Side-chain swaps in a minibinder against a PIN family toxin

The starting design was a helical minibinder of 69 residues, modelled with its second and third helices against a largely helical face of the target, a putative PIN family toxin component of a toxin-antitoxin system from a Bacteroidota bacterium. All structures and binding changes were predicted by computation, and none was checked by measurement.

Target sequence: MKTRVILDTNWYISGTINKNSRKLLYQLITNKELEIYYSRELLYEYKDVITRQKFKKHITWNQARRFIKLVIPLLSEINITTKTELSRDKKDNFLLSMAIDAKADYLVSGDPDLLVIKSIGKTKIINMREFKSLISRNH

Starting binder sequence: MSDYEKELKEAKELLKKKGVDISKAKNADELVDILIKNLLDTEEGRNIAIFFVFGDEKVFKEFKEVVKQ

The two are predicted to dock like this:
Amino acid sequence: MKTRVILDTNWYISGTINKNSRKLLYQLITNKELEIYYSRELLYEYKDVITRQKFKKHITWNQARRFIKLVIPLLSEINITTKTELSRDKKDNFLLSMAIDAKADYLVSGDPDLLVIKSIGKTKIINMREFKSLISRNH
Amino acid sequence: MSDYEKELKEAKELLKKKGVDISKAKNADELVDILIKNLLDTEEGRNIAIFFVFGDEKVFKEFKEVVKQ
Repeated sequence: MKTRVILDTNWYISGTINKNSRKLLYQLITNKELEIYYSRELLYEYKDVITRQKFKKHITWNQARRFIKLVIPLLSEINITTKTELSRDKKDNFLLSMAIDAKADYLVSGDPDLLVIKSIGKTKIINMREFKSLISRNH
Repeated sequence: MSDYEKELKEAKELLKKKGVDISKAKNADELVDILIKNLLDTEEGRNIAIFFVFGDEKVFKEFKEVVKQ
């Protein structure tokens, strides 16, 4: 019954450094109609990206680590078994593998290299604006 | 009361209600570990944990004083 979702790594980065992005991330990971997956590969990319020089004046590694520790219990872990090389950016191919292995409904990304694929298996690759529109309801 | 002071007071009251002891925490990181272990079951607890995730050692020290009161 839950919508199965993968958020690309950049959404977790943005949620760590920006209050408005954090509010959005929090709304998504606490939404009971969504099941949001992570993998150890996603966590490794998160650590690799957030510790780069350009982020040091925004966040320390200890703060980032504490934030992701708070987020993880609200997510579902997937162990990647499928290998893909569809994206030109090799660092994004684990996201496509997660989508296949989790049987995700959506992979939410702003990366043109992922968006150009449009879909993989049952997974639709869409941007956050489109995803937010899909989960909004008129009741 | 300021929004900051309200956050500290709400955190103290929730810790008291849940019987959570932070006296063993020696720094902000250890405080956050205690909050993650004990407060993530409710929206209120999660919001409080987020507040301290981004706090510095000054926030931690102020909160220890608030809890002593």

On binder helix 2, Asp29 formed salt bridges with target Arg65 and Arg66, and Asp33 with target Lys69, while Val32 and Ile36 lay against target Arg66 and Lys69, respectively. Leu40, in the following loop, met target Leu70 and Pro73. On binder helix 3, Arg46 touched target Tyr26 and Leu74, and Ile50 target Tyr26 and Leu70. Further along, Val53 rested on target Arg66 and Phe67, and Phe54 on target Arg22, Ile59 and Phe67. Each mutant was made from, and compared with, the best design so far.

Mutant 1. The Asp29→Lys swap was predicted to leave the binder less able to bind the target. The aspartate had paired with target Arg65 and Arg66, so a lysine probably replaced attraction with repulsion. The mutant could not be placed reliably and was dropped.

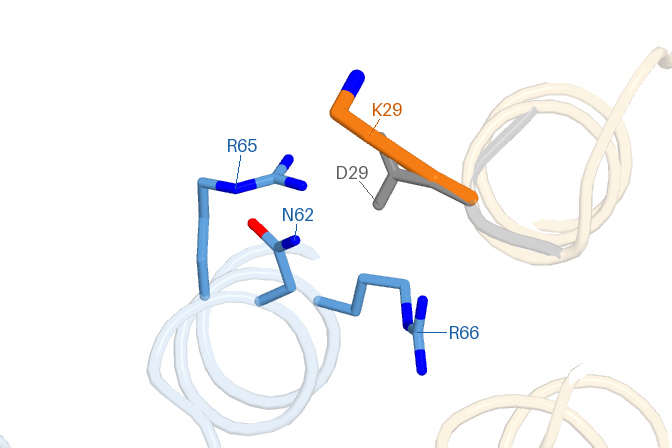
Asp29→Lys, overlaid on the earlier pose near target Arg65 and Arg66, with the old side chain gray, the new one orange and target residues blue. These views use one predicted model apiece and draw its polar contacts as dashes; the discussion ignores those that don't recur across predictions.

Mutant 2. The Phe54→Ser mutant lost predicted affinity. No dependable binding arrangement emerged, but a small, polar serine could hardly cover the surface that the ring had occupied on target Arg22, Ile59 and Phe67. Phenylalanine stayed.

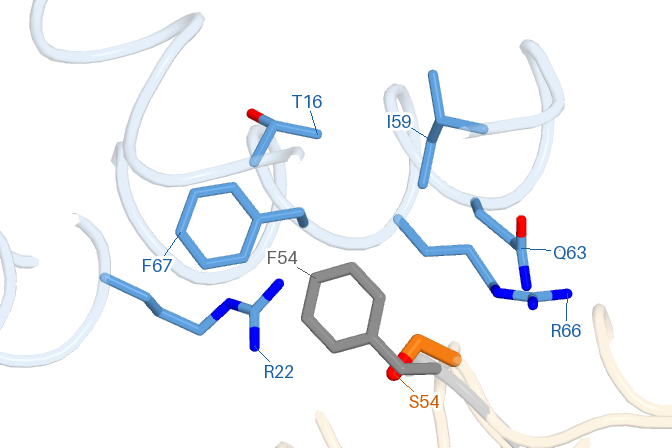
Phe54→Ser, overlaid on the earlier pose near target Arg22, Ile59 and Phe67.

Mutant 3. Introduced together, Ile36→Gln/Leu40→Tyr/Phe54→Asn compromised the computed affinity and were discarded. Three nonpolar side chains, which had touched target residues including Lys69, Leu70 and Phe67, acquired polar groups, and the binder's position became uncertain. Poorer hydrophobic packing was a likely cause, though no single swap could be blamed.

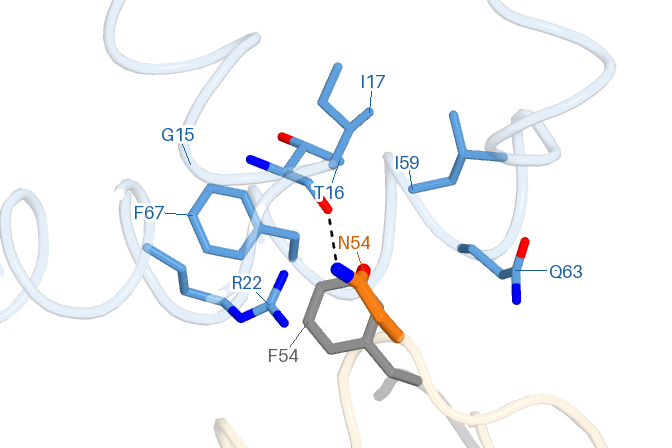
Phe54→Asn beside target Thr16, Arg22, Ile59 and Phe67.

Mutant 4. With Arg46→Phe, predicted binding improved greatly. The arginine had lain against target Tyr26 and Leu74, whereas the ring met target Arg22, Tyr26 and Leu70. Binder Thr42 and Glu43 gained backbone hydrogen bonds to target Tyr26, and Glu43 also settled against it, although binder Ile50 lost contact with that tyrosine and binder Phe54 with target Phe67. A neutral ring presumably suited this patch better than a positive charge close to a target arginine. This became the best design so far.

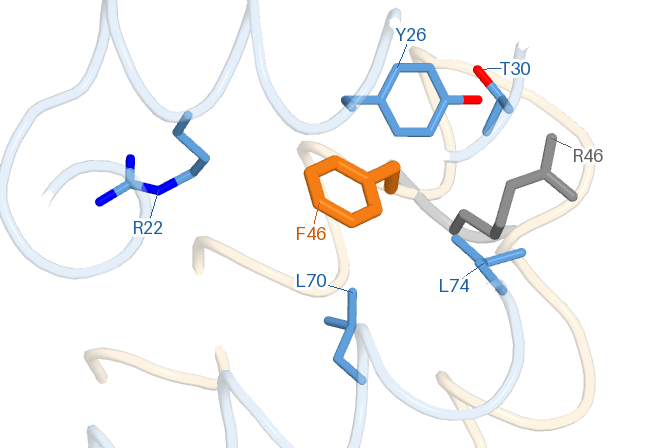
Arg46→Phe beside target Arg22, Tyr26, Leu70 and Leu74.

Mutant 5. Asp33→Ala was expected to make the binder less able to hold the target. The salt bridge from helix 2 to target Lys69 disappeared, and alanine found no lasting contact in its place, which suggested that the charge pair was useful. Aspartate was retained.

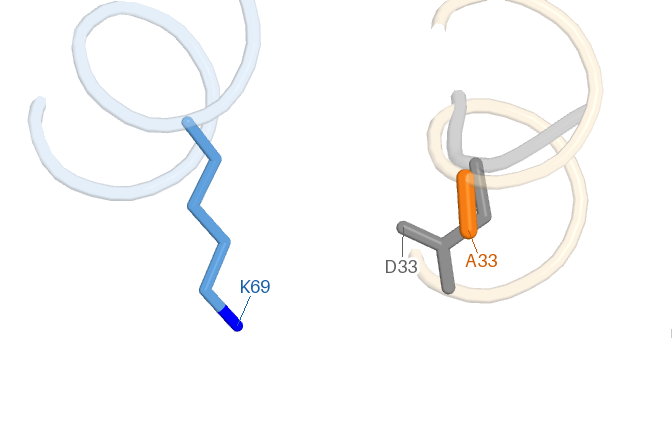
Asp33→Ala beside target Lys69.

Mutant 6. The Ala28→Met mutant gained affinity in the model. Alanine, on helix 2, had scarcely reached target Arg66, but the longer, flexible methionine lay against it, plausibly burying more of that side chain. Binder Ala49 also met target Leu70, while binder Val53 lost its backbone hydrogen bond to target Arg66. The swap was carried forward.

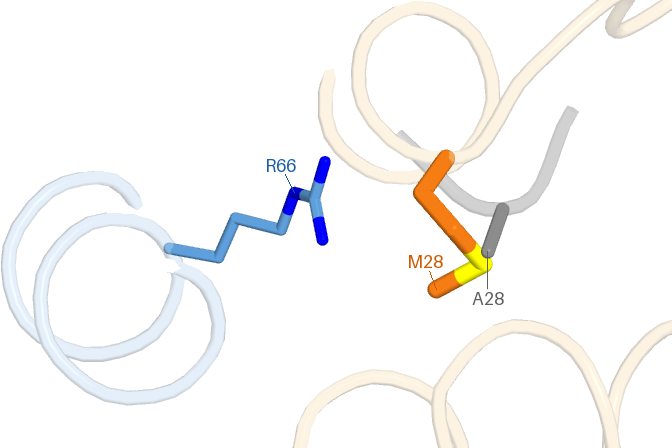
Ala28→Met beside target Arg66.

Mutant 7. Once introduced, Leu35→Phe/Phe54→Asn/Asp56→Tyr severely compromised predicted affinity and were rejected. Binder Asn54 kept a backbone hydrogen bond to target Gln63 but lost the ring's packing against target Thr16, Arg22, Ile59 and Phe67. In the adjoining binder loop, Tyr56 gave up a salt bridge to target Arg66. Binder position 35 only grazed target Leu70, before and after. Any of the three swaps could have contributed.

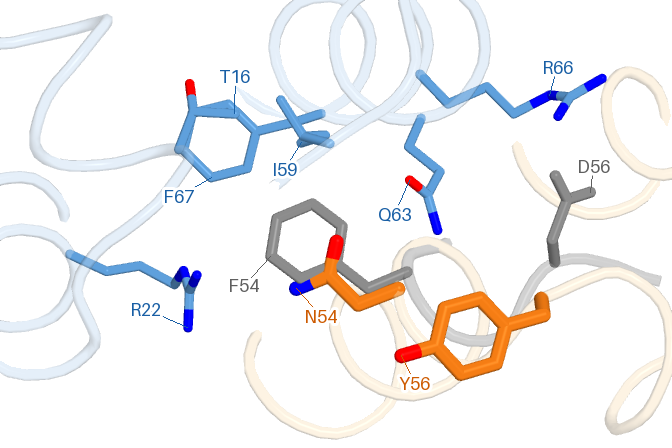
Phe54→Asn/Asp56→Tyr beside target Ile59, Gln63, Arg66 and Phe67.

Mutant 8. For Val53→Ala, modelled binding persisted essentially unchanged. Valine had touched target Gln63, Arg66, Phe67 and Leu70, and alanine reached only Arg66, so the extra contacts apparently brought little net benefit. The swap was not adopted.

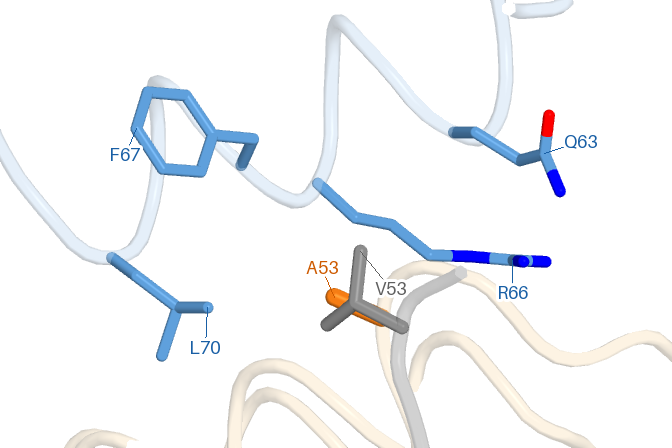
Val53→Ala beside target Gln63, Arg66, Phe67 and Leu70.

Mutant 9. Asp41→Asn/Glu43→Gly/Phe46→Met was predicted to leave the binder far less able to bind, and was set aside. Binder Gly43 lost the hydrogen bond and packing with target Tyr26, and binder Asn41 made no lasting contact. Binder Met46 touched target Tyr26 and Leu70 but not Arg22. A looser hold around the tyrosine was a plausible joint effect.

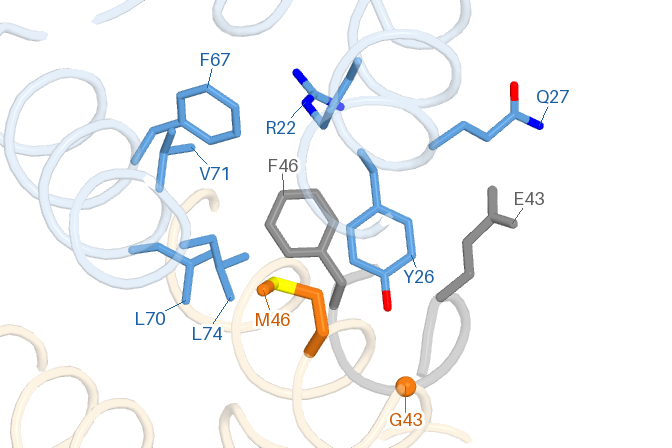
Glu43→Gly/Phe46→Met beside target Arg22, Tyr26 and Leu70.

Mutant 10. The Phe46→Asp mutant lost much of its computed affinity and was dropped. A short carboxylate replaced the ring lying on target Arg22 and Tyr26, and no reliable complex resulted. Despite the nearby arginine, the site seemed to need nonpolar surface more than an opposite charge.

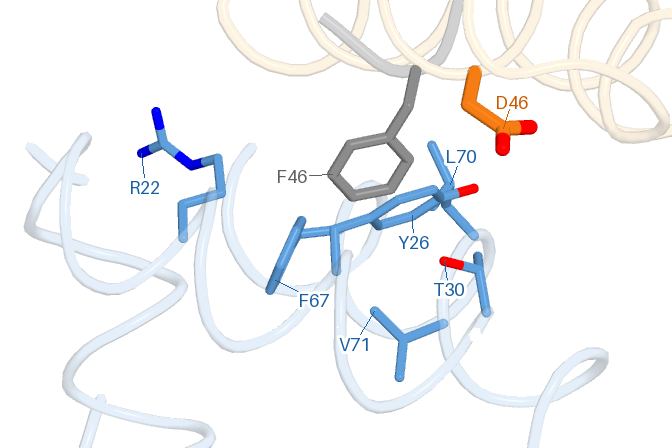
Phe46→Asp beside target Arg22, Tyr26 and Leu70.

Mutant 11. Placed in helix 2, Ile36→Met gave a sharply reduced predicted affinity. Both side chains met target Lys69, Leu70 and Pro73, and binder Val53 regained its hydrogen bond to target Arg66, so the contacts did not explain the loss. Isoleucine, which was kept, may have offered a more rigid fit.

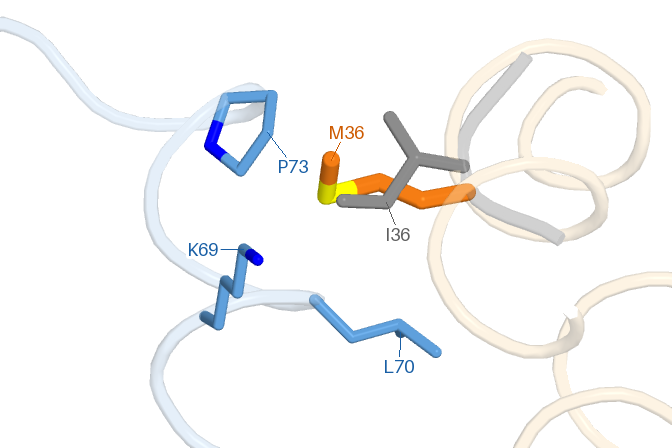
Ile36→Met beside target Lys69, Leu70 and Pro73.

Mutant 12. With Met28→Phe, computed binding deteriorated greatly. The ring still lay against target Arg66, and binder Leu40 reached target Leu74, but binder Asp29 lost its salt bridge to that arginine. A bulky, rigid ring may have disturbed a charge pair that methionine could accommodate. Methionine stayed.

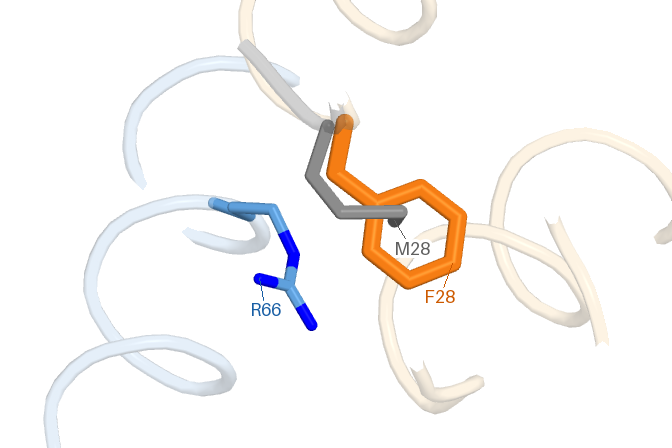
Met28→Phe beside target Arg66.

Mutant 13. Val32→Leu/Glu43→Asp/Phe46→Asn was expected to leave the binder much less able to engage the target. On the binder, Leu32 lost target Lys69, Asp43 lost target Tyr26, and Asn46 kept that tyrosine but lost target Arg22. A new salt bridge from binder Glu57 to target Arg66 evidently did not compensate, and the combination was discarded.

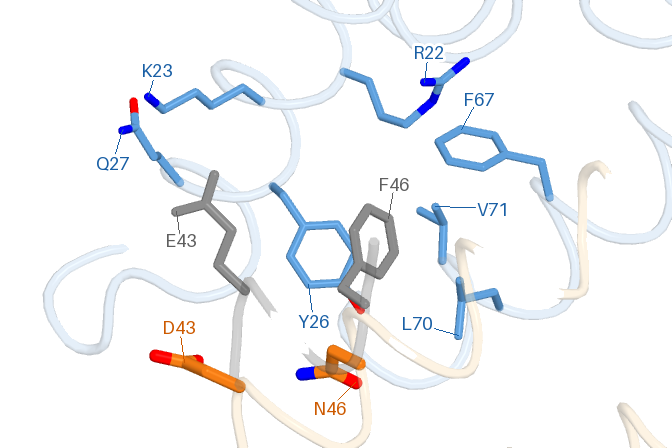
Glu43→Asp/Phe46→Asn beside target Arg22, Lys23 and Tyr26.

Mutant 14. The Asp29→Arg/Phe46→Tyr/Val53→Trp mutant suffered a large loss of predicted affinity and was rejected. Its placement was uncertain. The new arginine may have repelled target Arg65 and Arg66, and tryptophan may have crowded the valine's site by target Phe67. The effect of the tyrosine could not be separated from these.

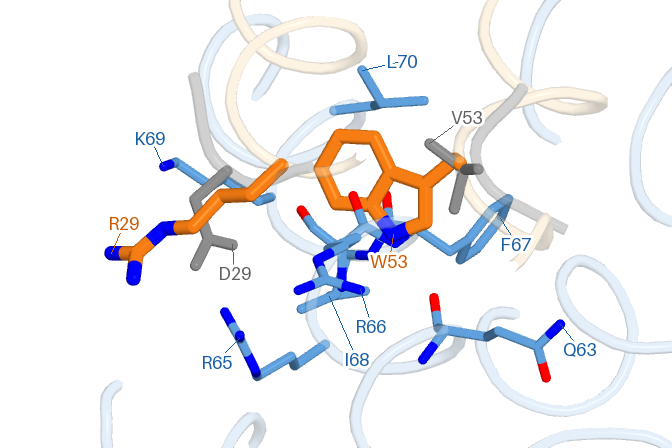
Asp29→Arg/Val53→Trp, overlaid on the earlier pose near target Arg65, Arg66 and Phe67.

Mutant 15. Introduced into the loop before helix 3, Asp41→Tyr compromised the modelled affinity. Aspartate had only brushed target Tyr26, whereas the new ring and binder Leu40 both reached target Leu74. These added contacts left the decline unexplained, and aspartate was kept.

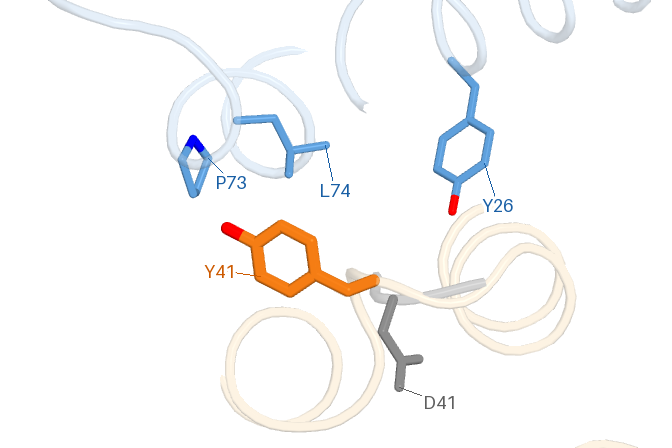
Asp41→Tyr beside target Tyr26, Pro73 and Leu74.

Mutant 16. For Phe46→Asn alone, predicted binding deteriorated steeply. Asparagine still touched target Tyr26 but no longer Arg22. Binder Glu43 lost its hold on that tyrosine, and binder Ile50 exchanged target Phe67 for Tyr26. The phenylalanine, which was retained, thus appeared to position its neighbours as well as make its own contacts.

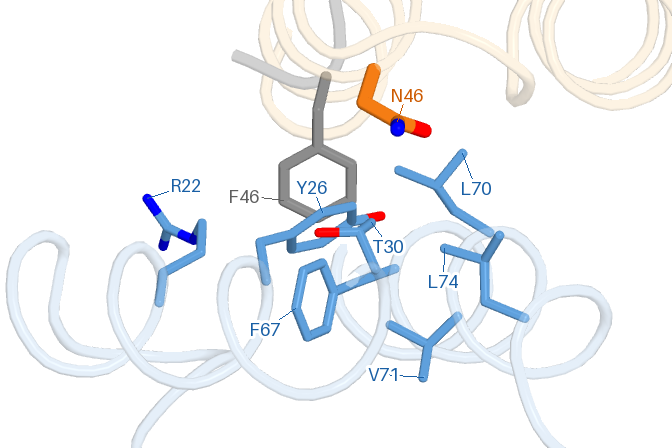
Phe46→Asn beside target Arg22, Tyr26 and Phe67.

Mutant 17. Leu35→Tyr was computed to leave the binder far less able to bind, and was dropped. This helix 2 leucine had made only glancing contact with target Leu70, and tyrosine made none that lasted. So small a change hardly explained the result; the leucine may instead have supported the binder's own fold.

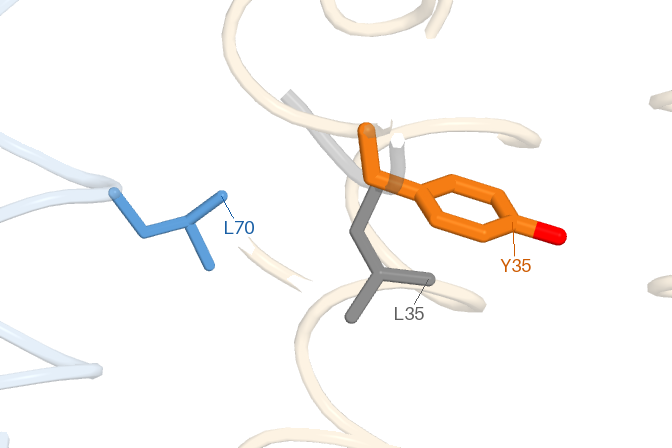
Leu35→Tyr beside target Leu70.

Mutant 18. The Leu35→Glu mutant lost a great deal of predicted affinity. Glutamate gave up the faint contact with target Leu70, again too little to account for the outcome. If this position faced the binder's core, a charge there would have been costly to bury. Leucine stayed.

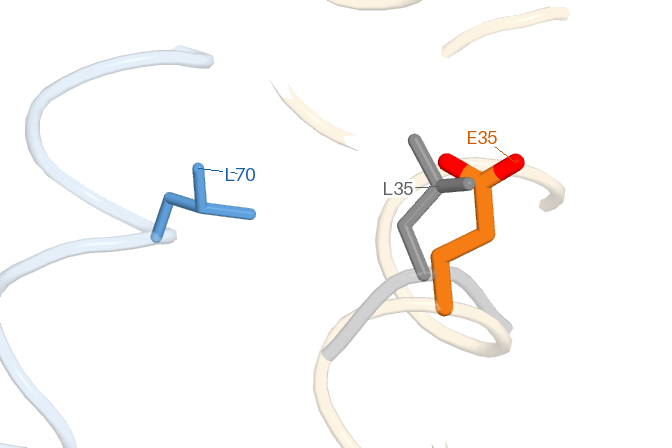
Leu35→Glu beside target Leu70.

Mutant 19. Introduced together, Thr42→Ser/Ile50→Val/Val53→Ala improved the predicted affinity and were kept. Binder Val50 held on to target Arg22 and Phe67 and added Leu70. Binder Ser42 lost the backbone hydrogen bond to target Tyr26, and binder Ala53 touched only target Arg66. Smaller side chains may have let helix 3 seat better. Since Val53→Ala alone had been neutral, the gain probably required at least one of the other swaps.

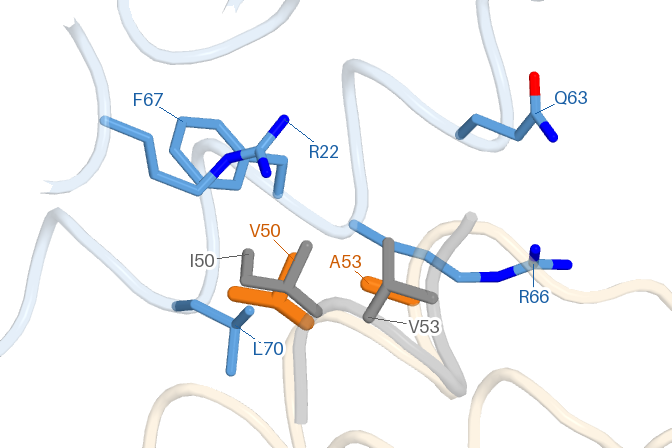
Ile50→Val/Val53→Ala beside target Arg22, Arg66, Phe67 and Leu70.

The best design overall carried Ala28→Met/Thr42→Ser/Arg46→Phe/Ile50→Val/Val53→Ala. It was predicted to bind far better than the starting design, and its interface was modelled with confidence.

Final binder sequence: MSDYEKELKEAKELLKKKGVDISKAKNMDELVDILIKNLLDSEEGFNIAVFFAFGDEKVFKEFKEVVKQ

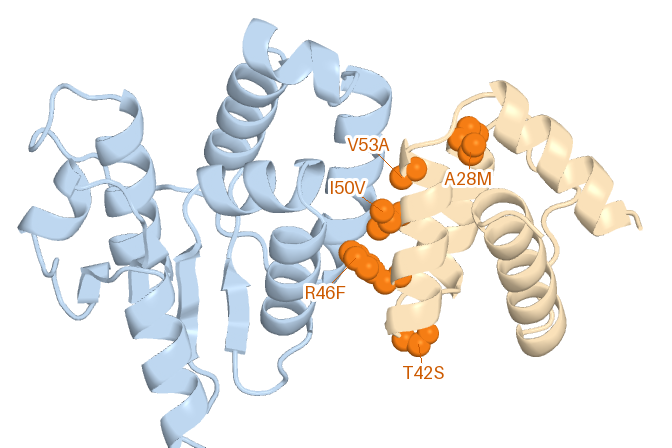
The final complex, with the target pale blue, the binder pale orange and side chains that differ from the start as orange spheres.

The predictions favored a binder with two phenylalanines on helix 3: Phe46 against target Arg22 and Tyr26, and Phe54 against target Thr16, Arg22, Ile59, Gln63 and Phe67. Between them, modest nonpolar side chains at binder positions 49, 50 and 53 sufficed to cover target Leu70, Phe67 and Arg66, while binder Glu43 added to the hold on target Tyr26. On helix 2, they favored acids at positions 29 and 33, facing target Arg65, Arg66 and Lys69, together with a flexible methionine at 28, leucine at 35 and isoleucine at 36. They disfavored small polar replacements for either ring, a charge at binder position 46, a positive charge at 29, a bulky ring at 28, methionine at 36 and tyrosine at 41. Tyrosine and glutamate were also disfavored at binder position 35, even though it hardly met the target.